Target, the MIP18 family-like domain-containing protein from Thermogemmatispora: MMTSTERLMQALAEVQDPELSISIVDMGLVQRLQEQEGQVTVELTLTSTGCPCADWIREDIEQRLLAEPGVREVKVVFSWERPWTPQRLTLRGRHALRQLGYALES

Starting minibinder, 87 residues: GPRRRPGMKVVIIPIESKNPEEVLRRILEKFREVKKEVPDLYIRILPLDGGRALLVIHVTKAEEEKSLRGMEEFERWVEKLLEEARQ

This is the structural model for those sequences.
């Protein structure tokens, strides 16, 4: 009954943005997560264009979720439907970004 | 865990100015010119609250001197722009 969506979201939270080293969940990149009978679909919001980071994030998501019990297939899709805004950050993500900016100024 | 990406180097610059839209516009114009000479250079702009932003600069071939120097020159240009815009 637990589709394990919460467990899959916790697993996704371990995947990091490769430029920032901040969880993709805390960055607000995960727009949608669905699981049905071992097939997992993750929809991500793009934050830039022409960057190879999207391929790296896709590979990391696939590797991480395929390691979860019951997951047989992972599909990652990218969406332009809603542009990324800072309102999508979690409190942890906002804190992490602020610390990166503060550390760089010091 | 963090992946090892040989050749990838990242610089993050906070953008704070009295006119953030103009500063970002000039950054984008300069980036377009630098990109022609350093095709493995990428930027990402993360708008934050209060008109602040983070500029993320990265290259994928930092072991190549042209890429590393191009990134460092762009970084210095941005820092000079920000210093001039602190009026």
């Amino acid at each position: 009954m637990m589709t394990s969506t919460e467990r899959l979201m916790q697993a996704l939270a371990e995947v990091q943005d490769p430029e920032l080293s901040i969880s993709i969940v805390d960055m607000g990149l995960v727009q949608r997560l669905q699981e049905q009978e071992g097939q997992v679909t993750v929809e991500l919001t793009l934050t830039s264009t022409g960057c190879p980071c999207a391929d790296w994030i896709r590979e990391d998501i696939e590797q991480r979720l395929l390691a979860e019990p019951g997951v047989r297939e992972v599909k990652v899709v990218f969406s332009w439907e809603r542009p990324w805004t800072p309102q999508r950050l979690t409190l942890r993500g906002r804190h992490a970004l602020r610390q990166l900016g503060y550390a760089l100024e010091s | 865990g963090p992946r090892r990406r040989p050749g990838m180097k990242v610089v993050i610059i906070p953008i704070e100015s009295k006119n953030p839209e103009e500063v970002l516009r000039r950054i984008l114009e300069k980036f377009r010119e630098v990109k022609k000479e350093v095709p493995d250079l990428y930027i990402r702009i993360l708008p934050l609250d209060g008109g602040r932003a983070l500029l993320v600069i990265h290259v994928t071939k930092a072991e190549e001197e042209k890429s590393l120097r191009g990134m460092e020159e762009f970084e210095r240009w941005v820092e000079k722009l920000l210093e001039e815009a602190r009026q």

The site on the target included acidic Asp17 and Glu19, a loop from Thr47 to Cys51, a helical patch with Pro52 and Trp56, and a region running from Trp84 past Arg94 to Leu104. The binder faced it mainly with three strands. All structures and effects on binding came from computer prediction, with no laboratory testing. Each mutant was made from the baseline, the best design up to that point.

Should Leu48Lys/Leu54Asp be adopted, the prediction was that the target would be held far more weakly. The binder's leucines, on its second and third strands, had only grazed target Pro86, Leu97 and Gly101. The mutant could not be placed reliably, so no new contacts explained the loss. Charges may have been poorly suited to this largely nonpolar patch, although neither mutation could be blamed alone.

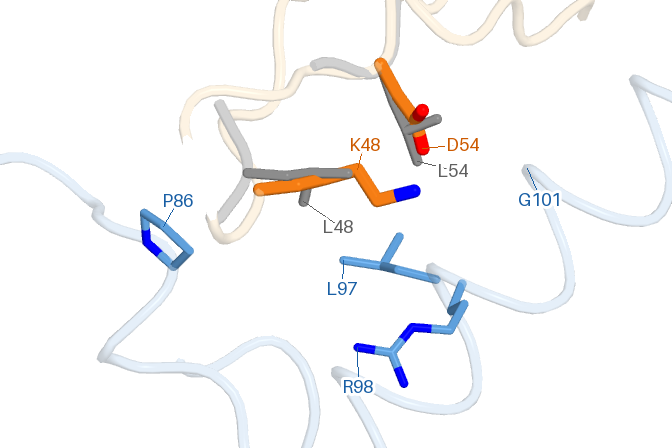
Leu48Lys/Leu54Asp laid onto the baseline pose near target Pro86, Leu97, Arg98 and Gly101, with old side chains gray, new ones orange and target residues blue. Throughout, dashed lines are the polar contacts of just the one model drawn; the text counts only contacts that most of the models share.

Introducing Asn19Arg gave essentially no shift in predicted binding. Neither side chain at this binder loop position kept a steady contact with the target, and the baseline stayed.

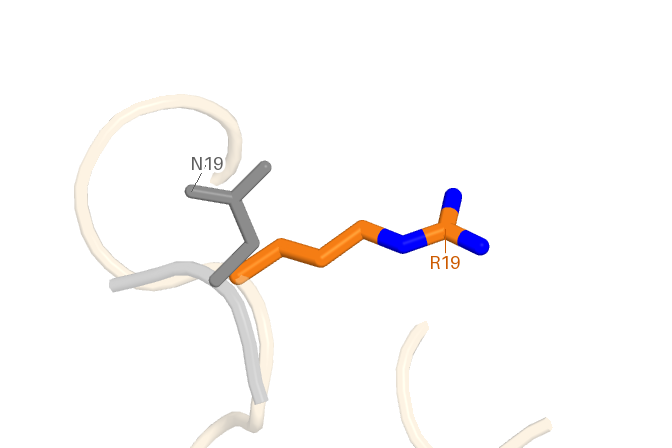
Asn19Arg, with no target residue close enough to draw.

Mutant Arg5Met/Leu54Lys behaved in the model as a binder about equivalent to the baseline and was not kept. In the binder's opening loop, Met5 extended the arginine's contact with target Trp56 to Pro52 and Cys53. Lys54 lay against target Leu97 and hydrogen-bonded to the backbone of Leu97, Arg98 and Leu100. Position 54 could thus accept a charge, perhaps because lysine combines a long nonpolar stem with a tip that can reach backbone oxygens.

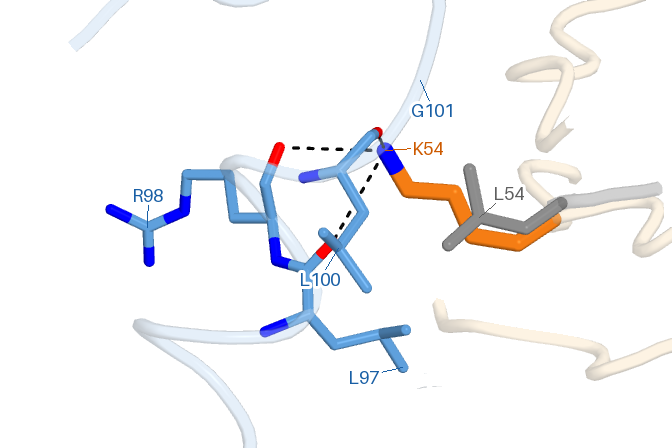
Leu54Lys beside target Leu97, Arg98, Leu100 and Gly101.

With Val10Thr/Pro14Arg, both on the first strand, the target was expected to be held more weakly. Thr10 only brushed target Glu19, as valine had. Arg14 retained the proline's contacts with target Gly101 and Glu105 and added a salt bridge to Glu105. The contacts did not explain the decline, and the mutant was dropped despite its new charge pairing.

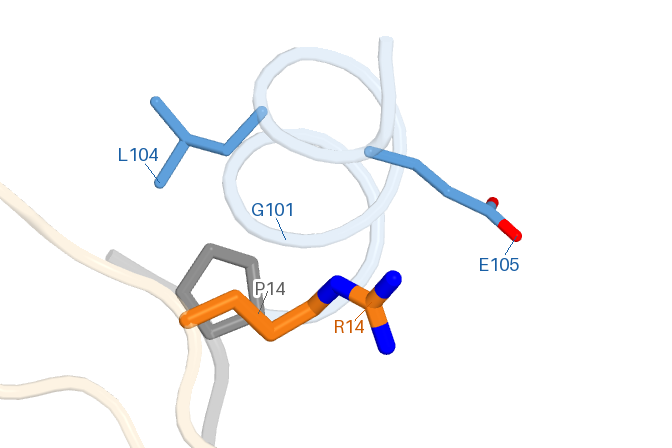
Pro14Arg beside target Gly101, Leu104 and Glu105.

Arg5Ile/Tyr42His brought little change in computed binding. Ile5 rested on target Trp56 as arginine had. On the second strand, Tyr42 had covered target Gly50, Cys51 and Pro52, while the smaller histidine reached only Pro52. Small gains elsewhere, such as binder Leu46 meeting target Leu20, may have compensated. The baseline remained.

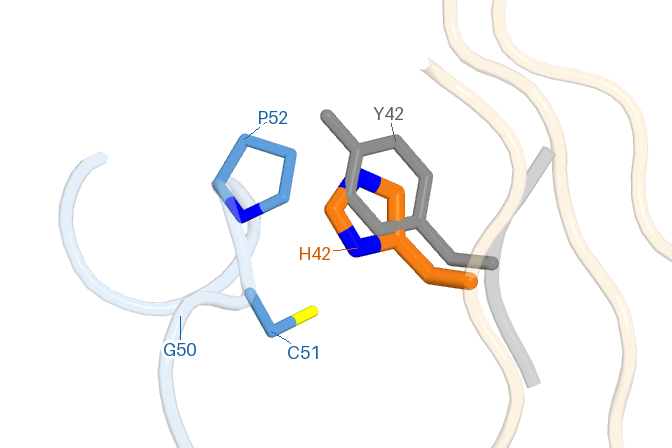
Tyr42His beside target Gly50, Cys51 and Pro52.

Mutant Arg5Met/Arg44Asp was modelled as a compromised binder. Arg44, on the second strand, had formed salt bridges with target Asp17 and Glu19 and a hydrogen bond to Thr47. Aspartate kept that hydrogen bond but lost the bridges and put a negative charge close to Glu19. Since Met5 made the same contacts as in the earlier neutral mutant, the charge reversal was the likelier cause.

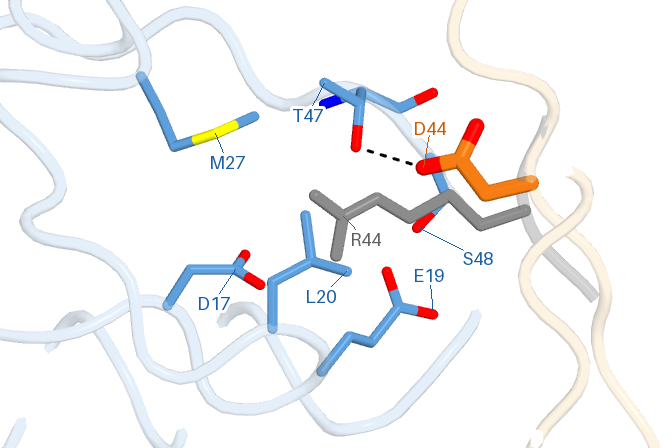
Arg44Asp among target Asp17, Glu19, Leu20, Met27, Thr47 and Ser48.

Adopting Glu16Arg/Arg44Tyr was predicted to leave the target held far more weakly. Glu16, in a binder loop, had no steady partner, whereas Arg44 had paired with the target's acidic loop. No trustworthy arrangement of the complex emerged. Exchanging a flexible cation for a bulky neutral ring was a plausible cause, but a contribution from Arg16 could not be excluded.

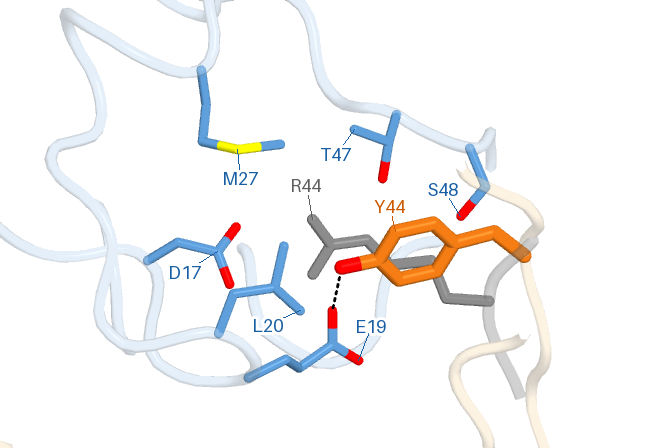
Arg44Tyr near target Asp17, Glu19, Leu20, Met27, Thr47 and Ser48.

Introducing Asp49Glu/Val56Thr produced an improvement in predicted binding. On the second strand, the longer Glu49 preserved the salt bridge to target Arg94 and also lay against Pro86. On the third, Thr56 kept valine's packing on target Glu19 and added a hydrogen bond, something its hydroxyl allows with little change of shape. Either mutation could have been responsible, and both entered the baseline.

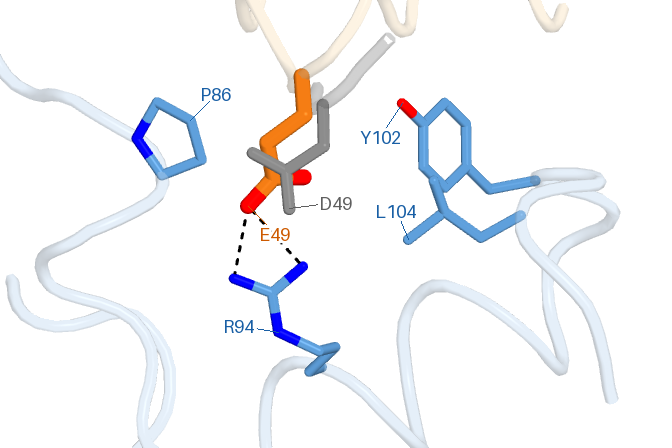
Asp49Glu near target Pro86, Arg94, Tyr102 and Leu104.

Mutant Leu28Arg behaved as an improved binder in the prediction and became the baseline. Position 28, in the binder's first helix, had no steady target contact before or after. Binder Glu49 gained a hydrogen bond to target Gln87, and binder Leu46 lost touch with target Met27. Any effect was presumably indirect, and these shifts gave no clear explanation.

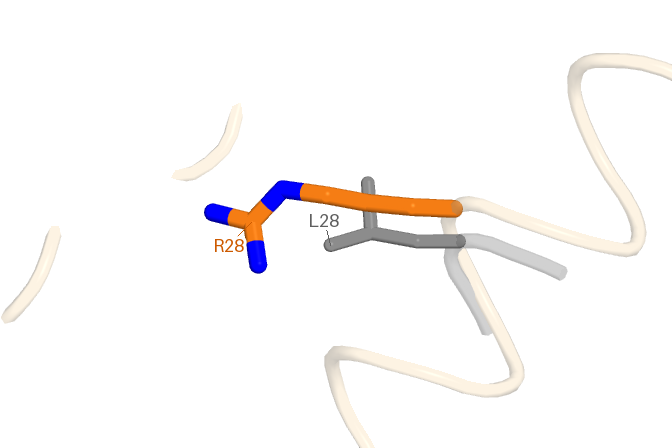
Leu28Arg, with no target residue within drawing range.

Were Val10Gly/Ile45Lys adopted, the target would be held more weakly, according to the model. Val10 packed against target Glu19 in this baseline, and glycine removed that contact. On the second strand, Lys45 lost the isoleucine's faint contact with target Thr47. Both original residues are branched and favor strands, so the mutations may also have unsettled the sheet.

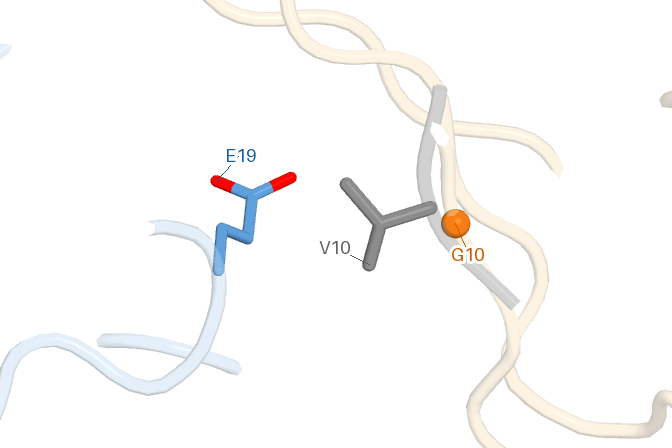
Val10Gly beside target Glu19.

Gly1Thr/Arg44Thr led to a decline in computed binding. The binder's first residue had no lasting target contact in either form. Thr44 hydrogen-bonded to target Glu19 and touched Thr47, but the salt bridges to Asp17 and Glu19 were gone. A short neutral side chain apparently could not stand in for the arginine.

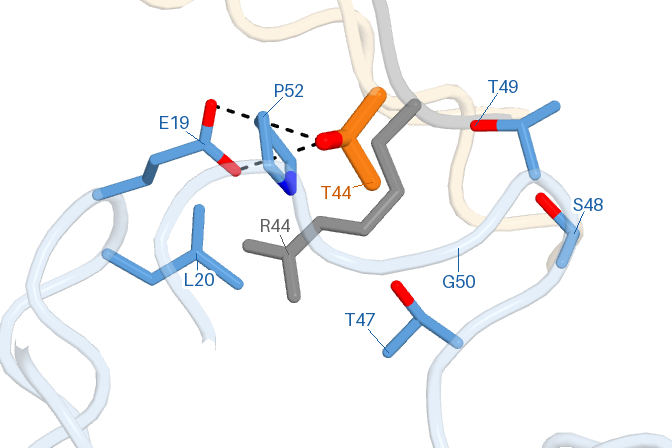
Arg44Thr near target Glu19, Leu20, Thr47, Ser48, Thr49, Gly50 and Pro52.

Mutant Met8Trp/Leu48Trp came out of the prediction as a compromised binder. In the opening loop, Trp8 kept the methionine's contacts with target Pro18, Glu19 and Trp56 and added Cys53. Trp48 exchanged the leucine's contact with target Leu104 for Pro86, Leu89, Arg94 and Leu97, while binder Glu49 lost its bond to target Gln87. The large rings touched more of the target but may have fitted it less comfortably. Their effects could not be separated.

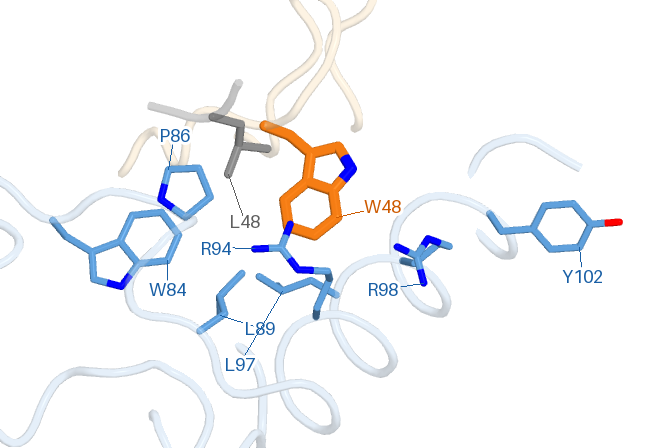
Leu48Trp among target Trp84, Pro86, Leu89, Arg94, Leu97, Arg98 and Tyr102.

With Glu49Ala in place, the target was expected to be held more weakly. The salt bridge to target Arg94 and the hydrogen bond to Gln87 disappeared, and alanine scarcely reached Pro86. This single mutation suggested that position 49 needed a side chain long enough to engage that part of the site.

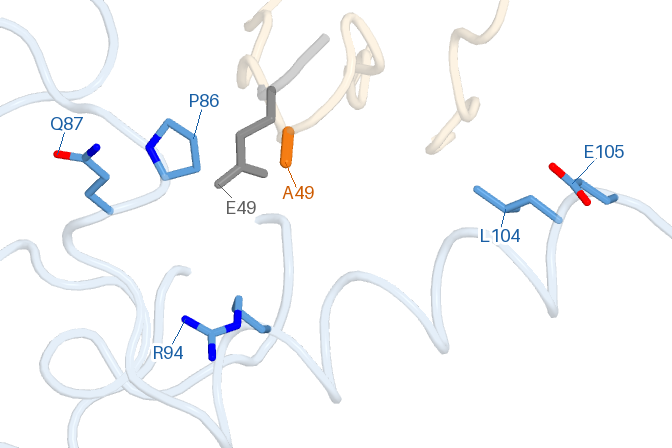
Glu49Ala near target Pro86, Gln87, Arg94, Leu104 and Glu105.

Introducing Arg44His gave a decline in predicted binding. Histidine hydrogen-bonded to target Glu19 and Ser48 and touched Cys51, but replaced neither the salt bridges to Asp17 and Glu19 nor the bond to Thr47. Made alone, this mutation was the clearest evidence that arginine mattered here, probably for its reach and positive charge.

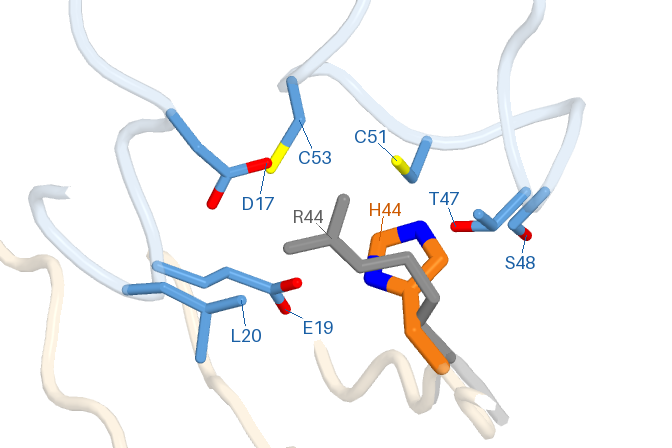
Arg44His among target Asp17, Glu19, Leu20, Thr47, Ser48, Cys51 and Cys53.

Mutant Arg32Ala was modelled as roughly equivalent to the baseline and was not retained. This position in the binder's first helix made no steady target contact with either side chain.

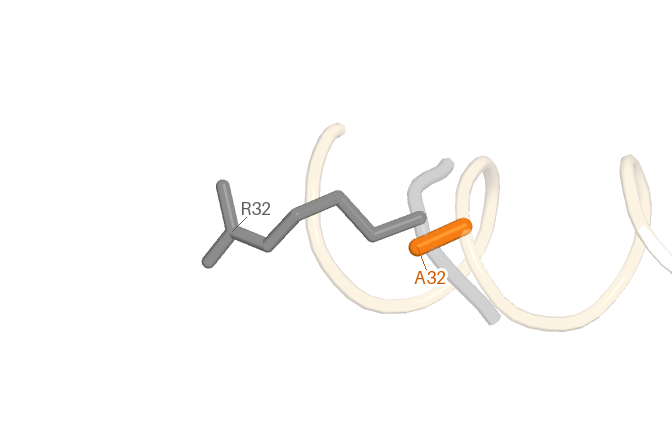
Arg32Ala, with no target residue near enough to show.

Should Ile12Val be adopted, the target would be held about equally tightly, by prediction. On the first strand, the smaller valine stayed against target Leu20 and traded Leu100 for Leu104, one nonpolar contact for another. Binder Glu49 lost its hydrogen bond to target Gln87 at no evident cost, suggesting that this bond mattered little. The baseline was unchanged.

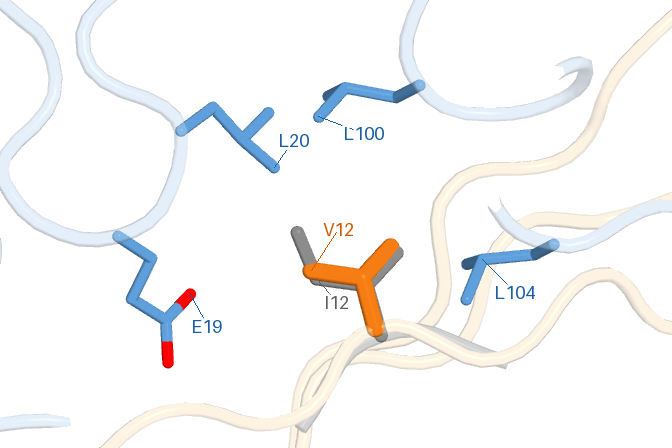
Ile12Val near target Glu19, Leu20, Leu100 and Leu104.

Pro47Asp/Glu49Tyr caused no real shift in computed binding and was not carried forward. On the second strand, Pro47 had rested on target Trp84, while aspartate only skimmed Trp84 and Pro86. Tyr49 gave up the polar bonds to target Arg94 and Gln87 but packed against Pro86. Ring packing may have made up for the lost charge pair in a way that alanine could not, although the accompanying mutation left this uncertain.

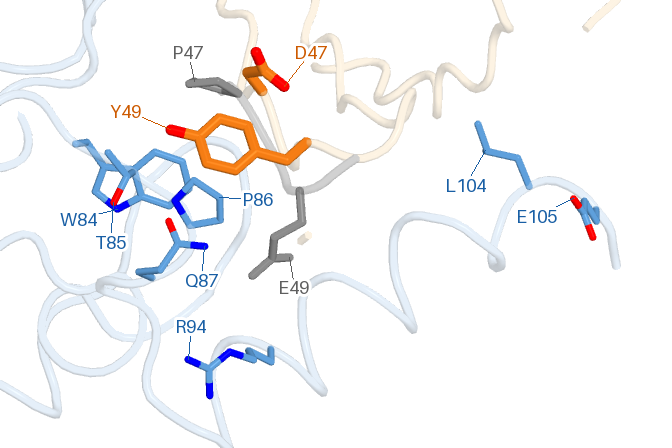
Pro47Asp/Glu49Tyr near target Trp84, Thr85, Pro86, Gln87, Arg94, Leu104 and Glu105.

Mutant Ile12Val/His58Met behaved as an improved binder in the model, and both mutations were kept. Val12 again met target Leu20 and Leu104. On the third strand, His58 had hydrogen-bonded to target Glu19 and touched Pro52; methionine gave up the bond and lay against both Pro52 and Trp56. Because Ile12Val alone had been neutral, the gain most likely came from Met58, whose flexible nonpolar chain suited those rings.

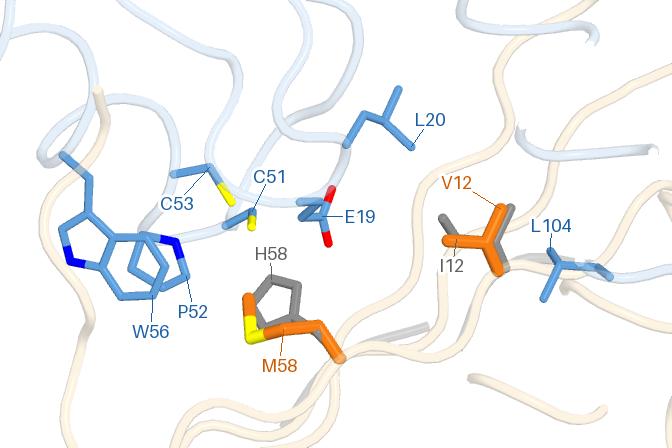
Ile12Val/His58Met near target Glu19, Leu20, Cys51, Pro52, Cys53, Trp56 and Leu104.

The best design overall carried Ile12Val/Leu28Arg/Asp49Glu/Val56Thr/His58Met. It was predicted to bind far better than the starting design, with a confidently modelled interface.

Final sequence: GPRRRPGMKVVVIPIESKNPEEVLRRIREKFREVKKEVPDLYIRILPLEGGRALLTIMVTKAEEEKSLRGMEEFERWVEKLLEEARQ

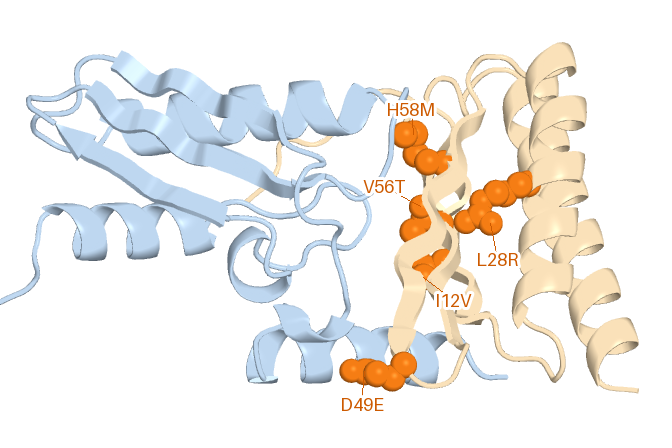
The whole final complex, with the target pale blue, the binder pale orange and the side chains that differ from the start as orange spheres.

Against this target, the predictions favored above all an arginine at binder position 44, paired with target Asp17 and Glu19 and hydrogen-bonded to Thr47. Beside target Glu19, they favored binder Val10 and the hydroxyl of Thr56, though neither was tested alone. Position 49 needed reach toward target Pro86, with glutamate also pairing with Arg94 and tyrosine a possible alternative. Nonpolar packing completed the interface: binder Met58 on target Pro52 and Trp56, valine or isoleucine at binder position 12 on target Leu20, binder Tyr42 over target Gly50 to Pro52, and binder Leu46 and Pro47 on target Trp84. Away from the interface, binder Arg28 was favored for unclear reasons.

The predictions argued against replacing Arg44 with an acidic or neutral residue and against trimming position 49 to alanine. They also disfavored paired mutations that replaced Val10, put tryptophans at positions 8 and 48, or combined Lys48 with Asp54. Extra contacts or a new salt bridge did not by themselves ensure better predicted binding.